# Tuning a helical minibinder against a RelE/ParE family toxin

The starting design is a 63-residue minibinder that lays two helices across a type II toxin-antitoxin system RelE/ParE family toxin from Asticcacaulis. All structures and outcomes here are computed rather than measured, so read every effect on binding as a prediction.

Target sequence: MKKLVFSNAALSDMDGIWDYSAETWSSKQADIYVNTLRSACRNLLSRRRIGQSANEIKPGHFRLFVVSHTIFYRFDVENNLIIERILHQSMDVSSRL

Starting binder: MREKIIGFLDNAEDIIKLFSKMLKSAESSGEEVKKILEGMLDALKLNKKLGESVLEAYKKEHQ

Predicted starting complex, target first:
Amino acid sequence: MKKLVFSNAALSDMDGIWDYSAETWSSKQADIYVNTLRSACRNLLSRRRIGQSANEIKPGHFRLFVVSHTIFYRFDVENNLIIERILHQSMDVSSRL
Amino acid sequence: MREKIIGFLDNAEDIIKLFSKMLKSAESSGEEVKKILEGMLDALKLNKKLGESVLEAYKKEHQ
């Protein structure tokens, strides 16, 4: 059975997104937003959502735009979904992958 | 091209769903609603840039 896996960097990214969203709106709204990002990741695993190639940034990688963030991901040899980073769309992506 | 259009439309759907949930969960204070709408506006501006990128790609393919 294929699994959804978050890298340590992606976990840190989500913590930062939660912190920023809680400061901007509230902890309740931050929960809603982070759960939206998690749901998008589950939909990538089930292939209900399909992102775009990001090979020009890092070979074998893909990206999905969700609201204000971009989810960068790949599939390993066992077809597990590996979430590598979740970065704000305004960030310089090449330096962070 | 199809993947870029789908990405733009899916992102618009995500924005609608997210901010609808936020507005439903908000207590009806004007300040909280204003902050949520400001967030929605910012997300819509980012999605507009994605749509402009899709349009640019379409024009290059059909020139």
């Amino acid at each position: 059975m294929k699994k959804l896996v978050f890298s340590n960097a992606a976990l840190s990214d989500m913590d930062g997104i939660w912190d920023y969203s809680a400061e901007t709106w509230s902890s309740k709204q931050a929960d809603i937003y982070v759960n939206t990002l998690r749901s998008a990741c589950r939909n990538l695993l089930s292939r209900r959502r399909i992102g775009q190639s990001a090979n020009e940034i890092k070979p074998g990688h893909f990206r999905l735009f969700v609201v204000s963030h971009t989810i960068f991901y790949r599939f390993d040899v066992e077809n597990n979904l590996i979430i590598e980073r979740i970065l704000h769309q305004s960030m310089d992506v090449s330096s962070r992958l | 091209m199809r993947e870029k259009i789908i990405g733009f439309l899916d992102n618009a759907e995500d924005i609608i769903k997210l901010f609808s949930k936020m507005l439903k969960s908000a207590e009806s204070s004007g300040e909280e609603v204003k902050k949520i709408l400001e967030g929605m506006l910012d997300a819509l501006k980012l999605n507009k840039k994605l749509g402009e990128s899709v349009l640019e790609a379409y024009k290059k393919e059909h020139q």

Binder helix 1 makes most of the contacts. Its Asp10 and Asp14 form salt bridges with target Arg49, Asn11 hydrogen-bonds to the backbone of target Val67, and Ile15, Leu18 and Met22 cover a hydrophobic patch formed by target Trp25, Ile32, Tyr33 and Val67. On binder helix 2, Leu46 lies against target Ser68 and Gln89, and Leu50 against target Phe65.

Each step mutates the best binder so far, which I call the reference.

## Step 1: Leu18Phe and Ala43Gly

The binder with Leu18Phe and Ala43Gly is a far weaker predicted hit than the reference, with no reliable bound pose. Binder Leu18 normally nestles against target Ile32, Tyr33 and Val67, while Ala43 grazes target Val67 and Ser68. A rigid ring may crowd that patch and glycine may loosen helix 2, but the effects cannot be separated.

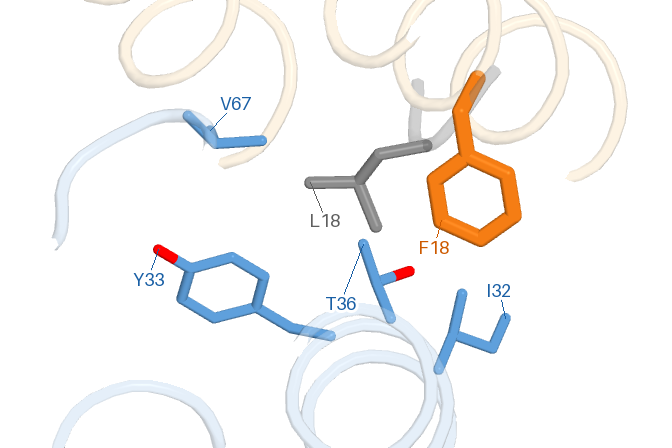
Leu18Phe laid onto the earlier pose, with the old side chain gray, the new one orange, and target Ile32, Tyr33, Thr36 and Val67 blue. The close-ups each come from a single predicted structure, whose polar contacts are dashed; the description keeps to bonds found in a majority of the models.

## Step 2: Asp14Val and Ser25Tyr

It seems from the prediction that the Asp14Val and Ser25Tyr variant binds far less strongly than the reference. It cannot be placed with confidence. Valine cannot keep the salt bridge to target Arg49, and tyrosine may be too bulky where serine hydrogen-bonds to target Gln29. Either could be responsible.

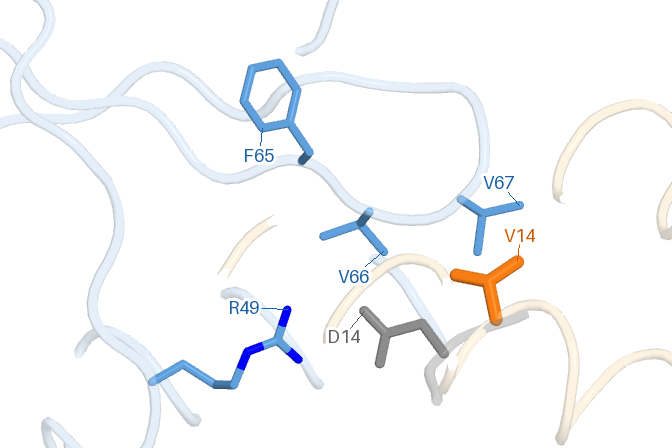
Asp14Val laid onto the earlier pose, beside target Arg49, Phe65, Val66 and Val67.

## Step 3: Leu50Arg

Our model estimates that Leu50Arg sharply diminishes binding. No convincing complex remains. The original leucine rests on target Phe65, so this aromatic surface probably needs a nonpolar partner and tolerates a charge poorly.

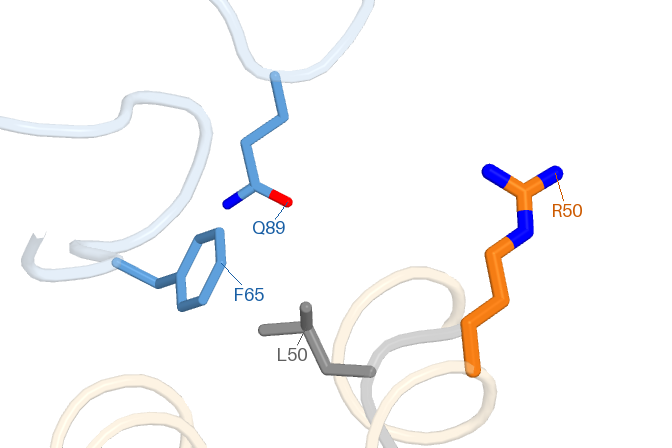
Leu50Arg laid onto the earlier pose, beside target Phe65 and Gln89.

## Step 4: Lys4Phe and Ile36Val

Lys4Phe with Ile36Val is predicted to weaken binding. The phenylalanine settles against target Gln52, which the lysine only brushes, while binder position 36 stays in marginal contact with target Trp25 and Gln29. Packing also increases elsewhere, so the contacts do not explain the loss.

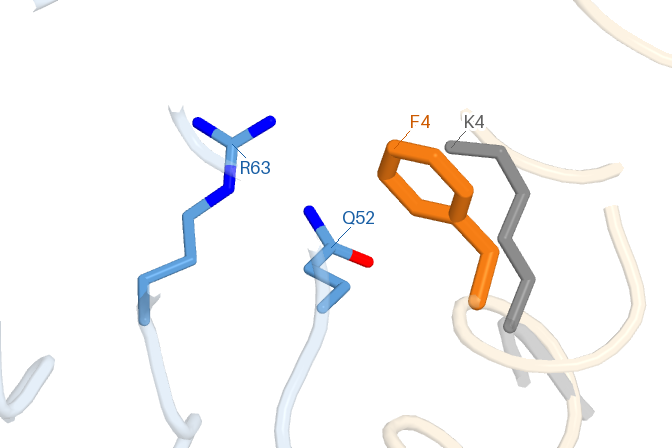
Lys4Phe with target Gln52 and Arg63.

## Step 5: Asp10His and Ala43Pro

With Asp10His and Ala43Pro, the binder is a much weaker predicted hit and has no dependable pose. Histidine removes a negative charge paired with target Arg49, and proline probably disrupts the backbone hydrogen bonding of binder helix 2.

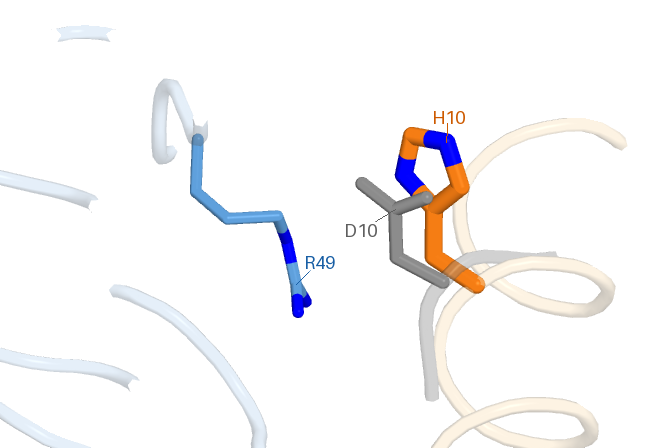
Asp10His with target Arg49.

## Step 6: Glu3Arg and Ser25Asp

The Glu3Arg and Ser25Asp variant appears, as modelled, to bind far less strongly. Its placement is uncertain. In the reference, binder Glu3 only skims target Gly51 and Gln52, whereas Ser25 engages target Lys28 and Gln29. That makes the aspartate my suspect despite the nearby lysine, though this pair cannot prove it.

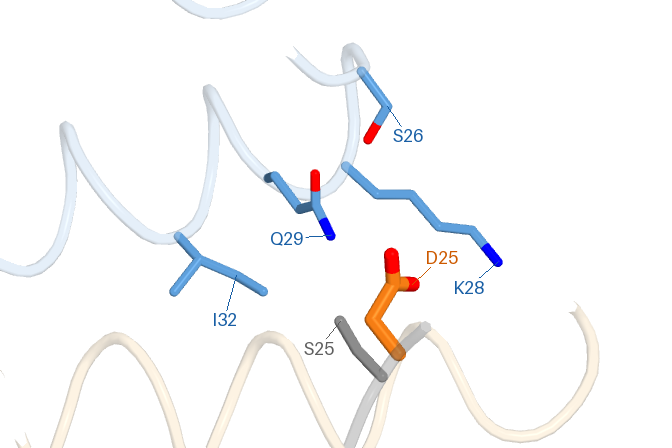
Ser25Asp with target Ser26, Lys28, Gln29 and Ile32.

## Step 7: Ser25Gln

Our model estimates that Ser25Gln leaves binding about the same, so the reference stays. The longer side chain lies along target Lys28 and reaches Ile32, but target Gln29 loses its hydrogen bonds to binder positions 25 and 32. Binder Asp42 gains one to target Ser68, and the changes plausibly cancel.

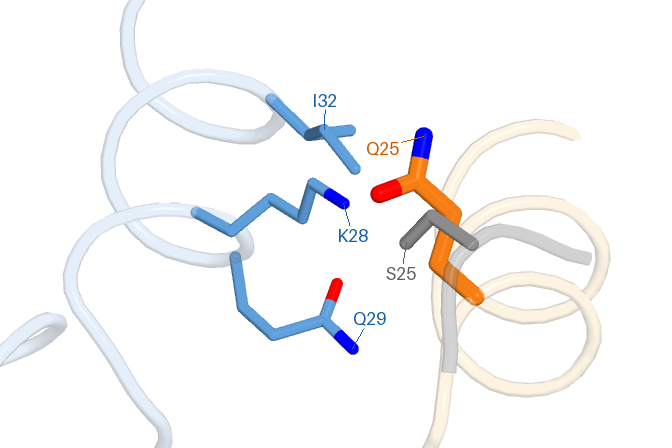
Ser25Gln with target Lys28, Gln29 and Ile32.

## Step 8: Ser25Asn and Leu46Trp

Ser25Asn with Leu46Trp strengthens predicted binding, and this variant becomes the reference. Asparagine gives up the serine's hydrogen bonds but touches target Ile32 as well as Lys28. Tryptophan keeps the contact with target Gln89 and trades Ser68 for Phe65, which binder Asn11 now also meets. A broad aromatic ring may suit this strand surface, although the credit belongs to the pair.

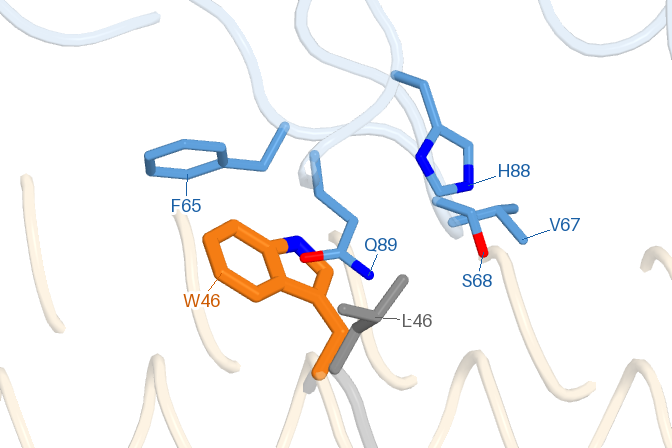
Leu46Trp with target Phe65, Val67, Ser68, His88 and Gln89.

## Step 9: Leu18Ala and Leu50Ile

The binder with Leu18Ala and Leu50Ile is a far weaker predicted hit than the new reference, lacking a trustworthy pose. Alanine is probably too short to cover target Ile32, Tyr33 and Val67. Isoleucine remains hydrophobic, but its different branching may fit target Phe65 less well.

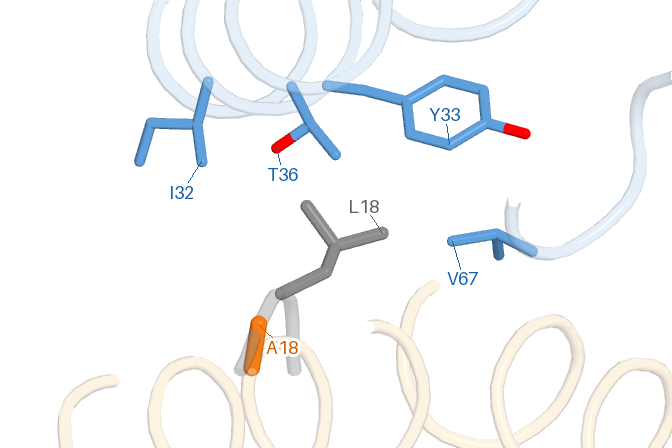
Leu18Ala laid onto the earlier pose, beside target Ile32, Tyr33, Thr36 and Val67.

## Step 10: Asn25Glu and Trp46Leu

It seems that the Asn25Glu and Trp46Leu variant binds far less strongly in the model. No clear pose emerges. The mutations remove the ring from target Phe65 and put an acid near target Lys28 and Ile32. This sequence differs from the starting design, which does dock, only by Glu25, so the glutamate is implicated. As with aspartate in step 6, partly burying a negative charge may be the problem.

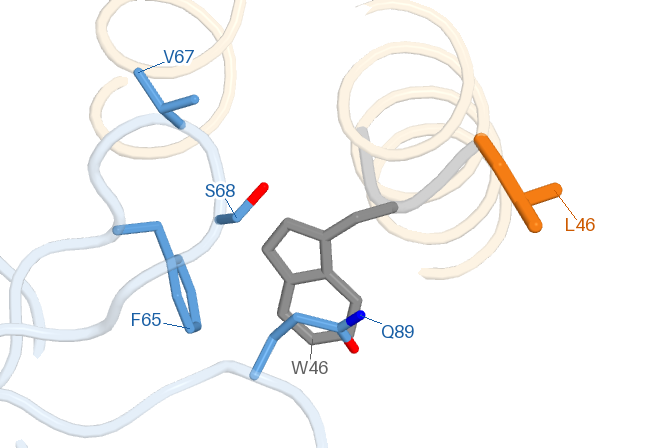
Trp46Leu laid onto the earlier pose, beside target Phe65, Val67, Ser68 and Gln89.

## Step 11: Leu18Ala and Trp46Leu

Our model estimates that Leu18Ala with Trp46Leu greatly diminishes binding. The complex is again poorly defined. Both helices lose nonpolar bulk, one facing target Ile32 and Tyr33 and the other facing target Phe65. Both Ala18 variants fare badly, but neither tests that mutation alone.

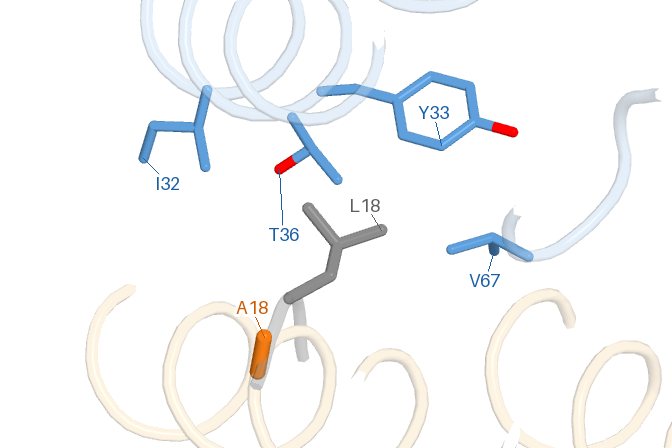
Leu18Ala laid onto the earlier pose, with target Ile32, Tyr33, Thr36 and Val67.

## Step 12: Leu18Val

Leu18Val is predicted to strengthen binding and is carried forward. Valine retains the contacts with target Ile32, Tyr33 and Val67 and adds Thr36. Binder Phe19 now meets target Trp25 and binder Met22 reaches target Ile32, while contacts with target Gln52 and Lys28 drop away. Valine may be compact enough to let its neighbors settle in, yet large enough to cover the patch.

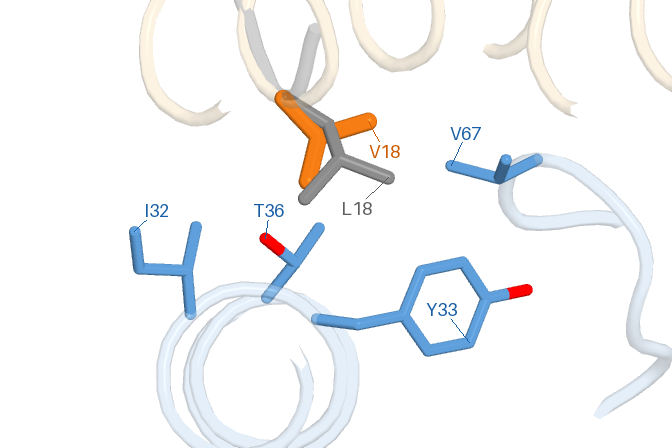
Leu18Val with target Ile32, Tyr33, Thr36 and Val67.

## Step 13: Met22Lys

The binder with Met22Lys is a far weaker predicted hit than the reference. Lysine preserves the contacts with target Gln29 but loses those with Trp25 and Ile32. Binder Phe19 also leaves target Trp25 and Val67, and binder Ala43 leaves that same valine. A charge here apparently unsettles the surrounding hydrophobic cluster.

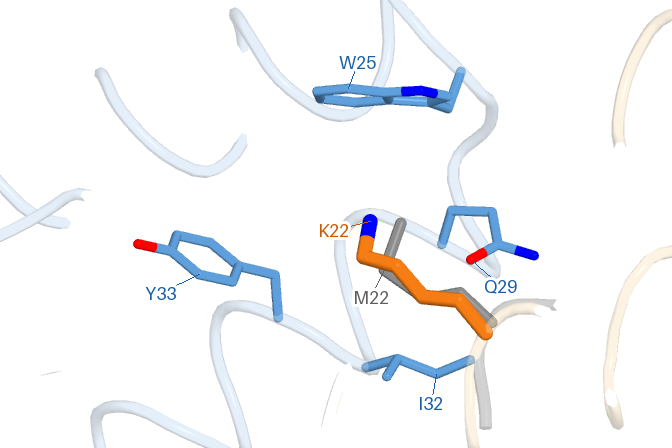
Met22Lys with target Trp25, Gln29, Ile32 and Tyr33.

## Step 14: Lys21Met and Ala43Trp

The Lys21Met and Ala43Trp variant seems, by prediction, to bind less strongly. Methionine touches target Ile32 just as lysine does. Tryptophan extends beyond target Val67 to Trp25 and Tyr33, but binder Val18 loses target Tyr33 and Val67, and binder Phe19 loses target Trp25. The large ring probably competes for surface that helix 1 already covers.

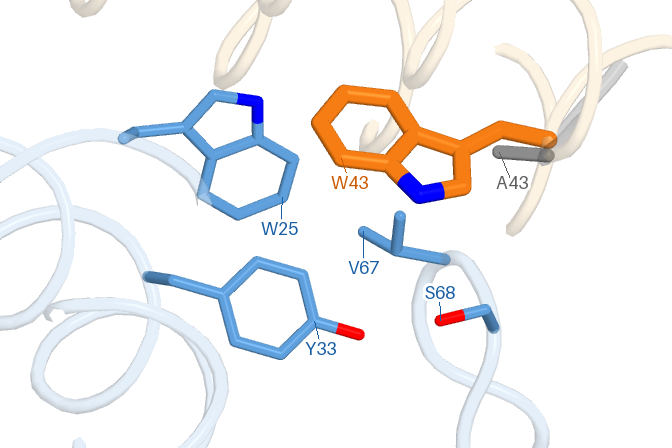
Ala43Trp with target Trp25, Tyr33, Val67 and Ser68.

## Step 15: Asn25Ser and Trp46Leu

Our model estimates that Asn25Ser with Trp46Leu, which reverses step 8, diminishes binding. Serine regains its hydrogen bond to target Gln29, leucine contacts target Phe65, Ser68 and Gln89, and binder Asp42 adds hydrogen bonds. However, binder Asn11 parts from target Phe65 and binder Val18 from target Thr36. Surface hydrogen bonds compete with water and may not repay the lost packing.

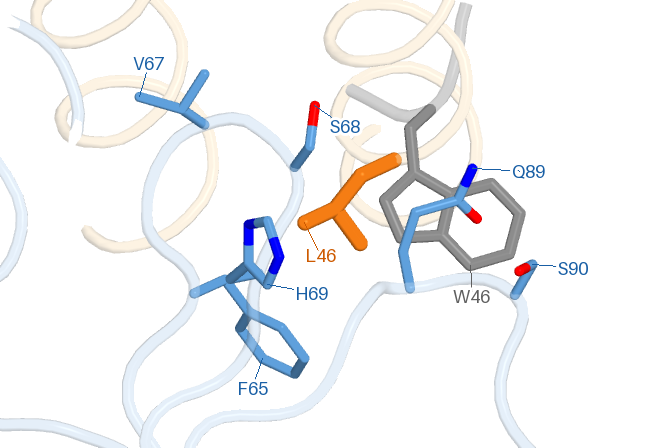
Trp46Leu with target Phe65, Val67, Ser68, His69, Gln89 and Ser90.

## Step 16: Phe19Met

Phe19Met weakens predicted binding. The phenylalanine spans target Trp25 and Val67, whereas methionine holds no consistent contact with the target. Both are hydrophobic, so the ring's flat, rigid shape is probably what matters.

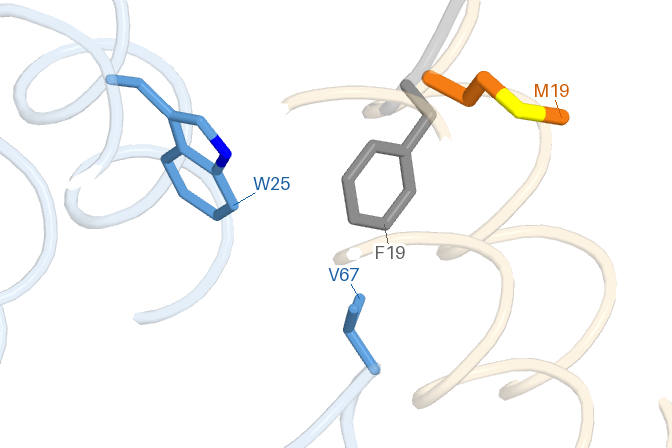
Phe19Met with target Trp25 and Val67.

## Step 17: Asp10Glu and Glu32Asp

The binder with Asp10Glu and Glu32Asp is a stronger predicted hit and becomes the reference. Binder Glu10 keeps the salt bridge to target Arg49 with a longer side chain. In the binder's loop, the shorter Asp32 releases target Gln29, which now hydrogen-bonds to binder Asn25 and Glu31. The gain could come from easier reach to the arginine, this rearranged network, or both.

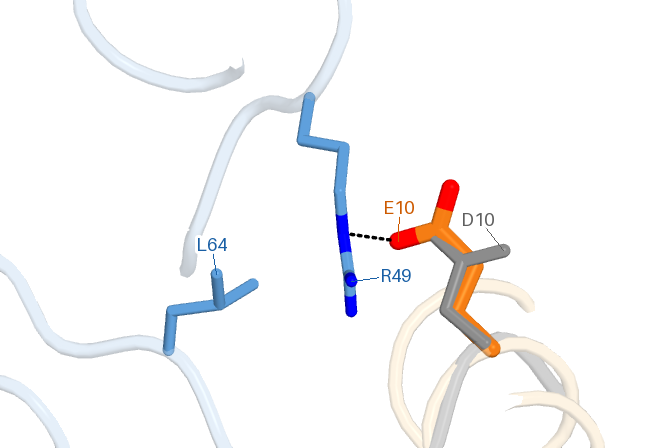
Asp10Glu with target Arg49 and Leu64.

## The final design and what this target wants

The best design carries Asp10Glu, Leu18Val, Ser25Asn, Glu32Asp and Leu46Trp. It is predicted to bind far better than the starting design, with a confidently modelled interface.

Final binder: MREKIIGFLENAEDIIKVFSKMLKNAESSGEDVKKILEGMLDALKWNKKLGESVLEAYKKEHQ

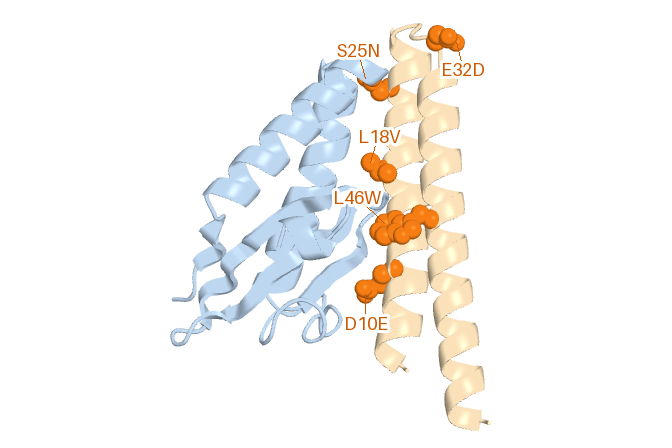
The final complex, with the target pale blue, the binder pale orange, and side chains that differ from the start as orange spheres.

The predictions favor a closely fitted hydrophobic center over target Trp25, Ile32, Tyr33 and Val67. The binder supplies it with Ile15, a compact valine at 18, an aromatic ring at 19, methionine at 22 and a small alanine at 43. Next to this, binder Trp46 and Leu50 cover target Phe65, and in the final model the tryptophan also reaches target Val67, Ser68, His69 and Gln89.

Around that center, the favored binder has acids at 10 and 14 for target Arg49, Asn11 for the backbone of target Val67, and a neutral polar residue at 25 that joins Glu31 in engaging target Gln29.

The predictions argue most clearly against positive charges at binder positions 22 and 50, an acid at 25, and losing the ring at 19. Paired mutations also cast doubt on alanine or phenylalanine at 18, on glycine, proline or tryptophan at 43, and on removing either acid facing target Arg49.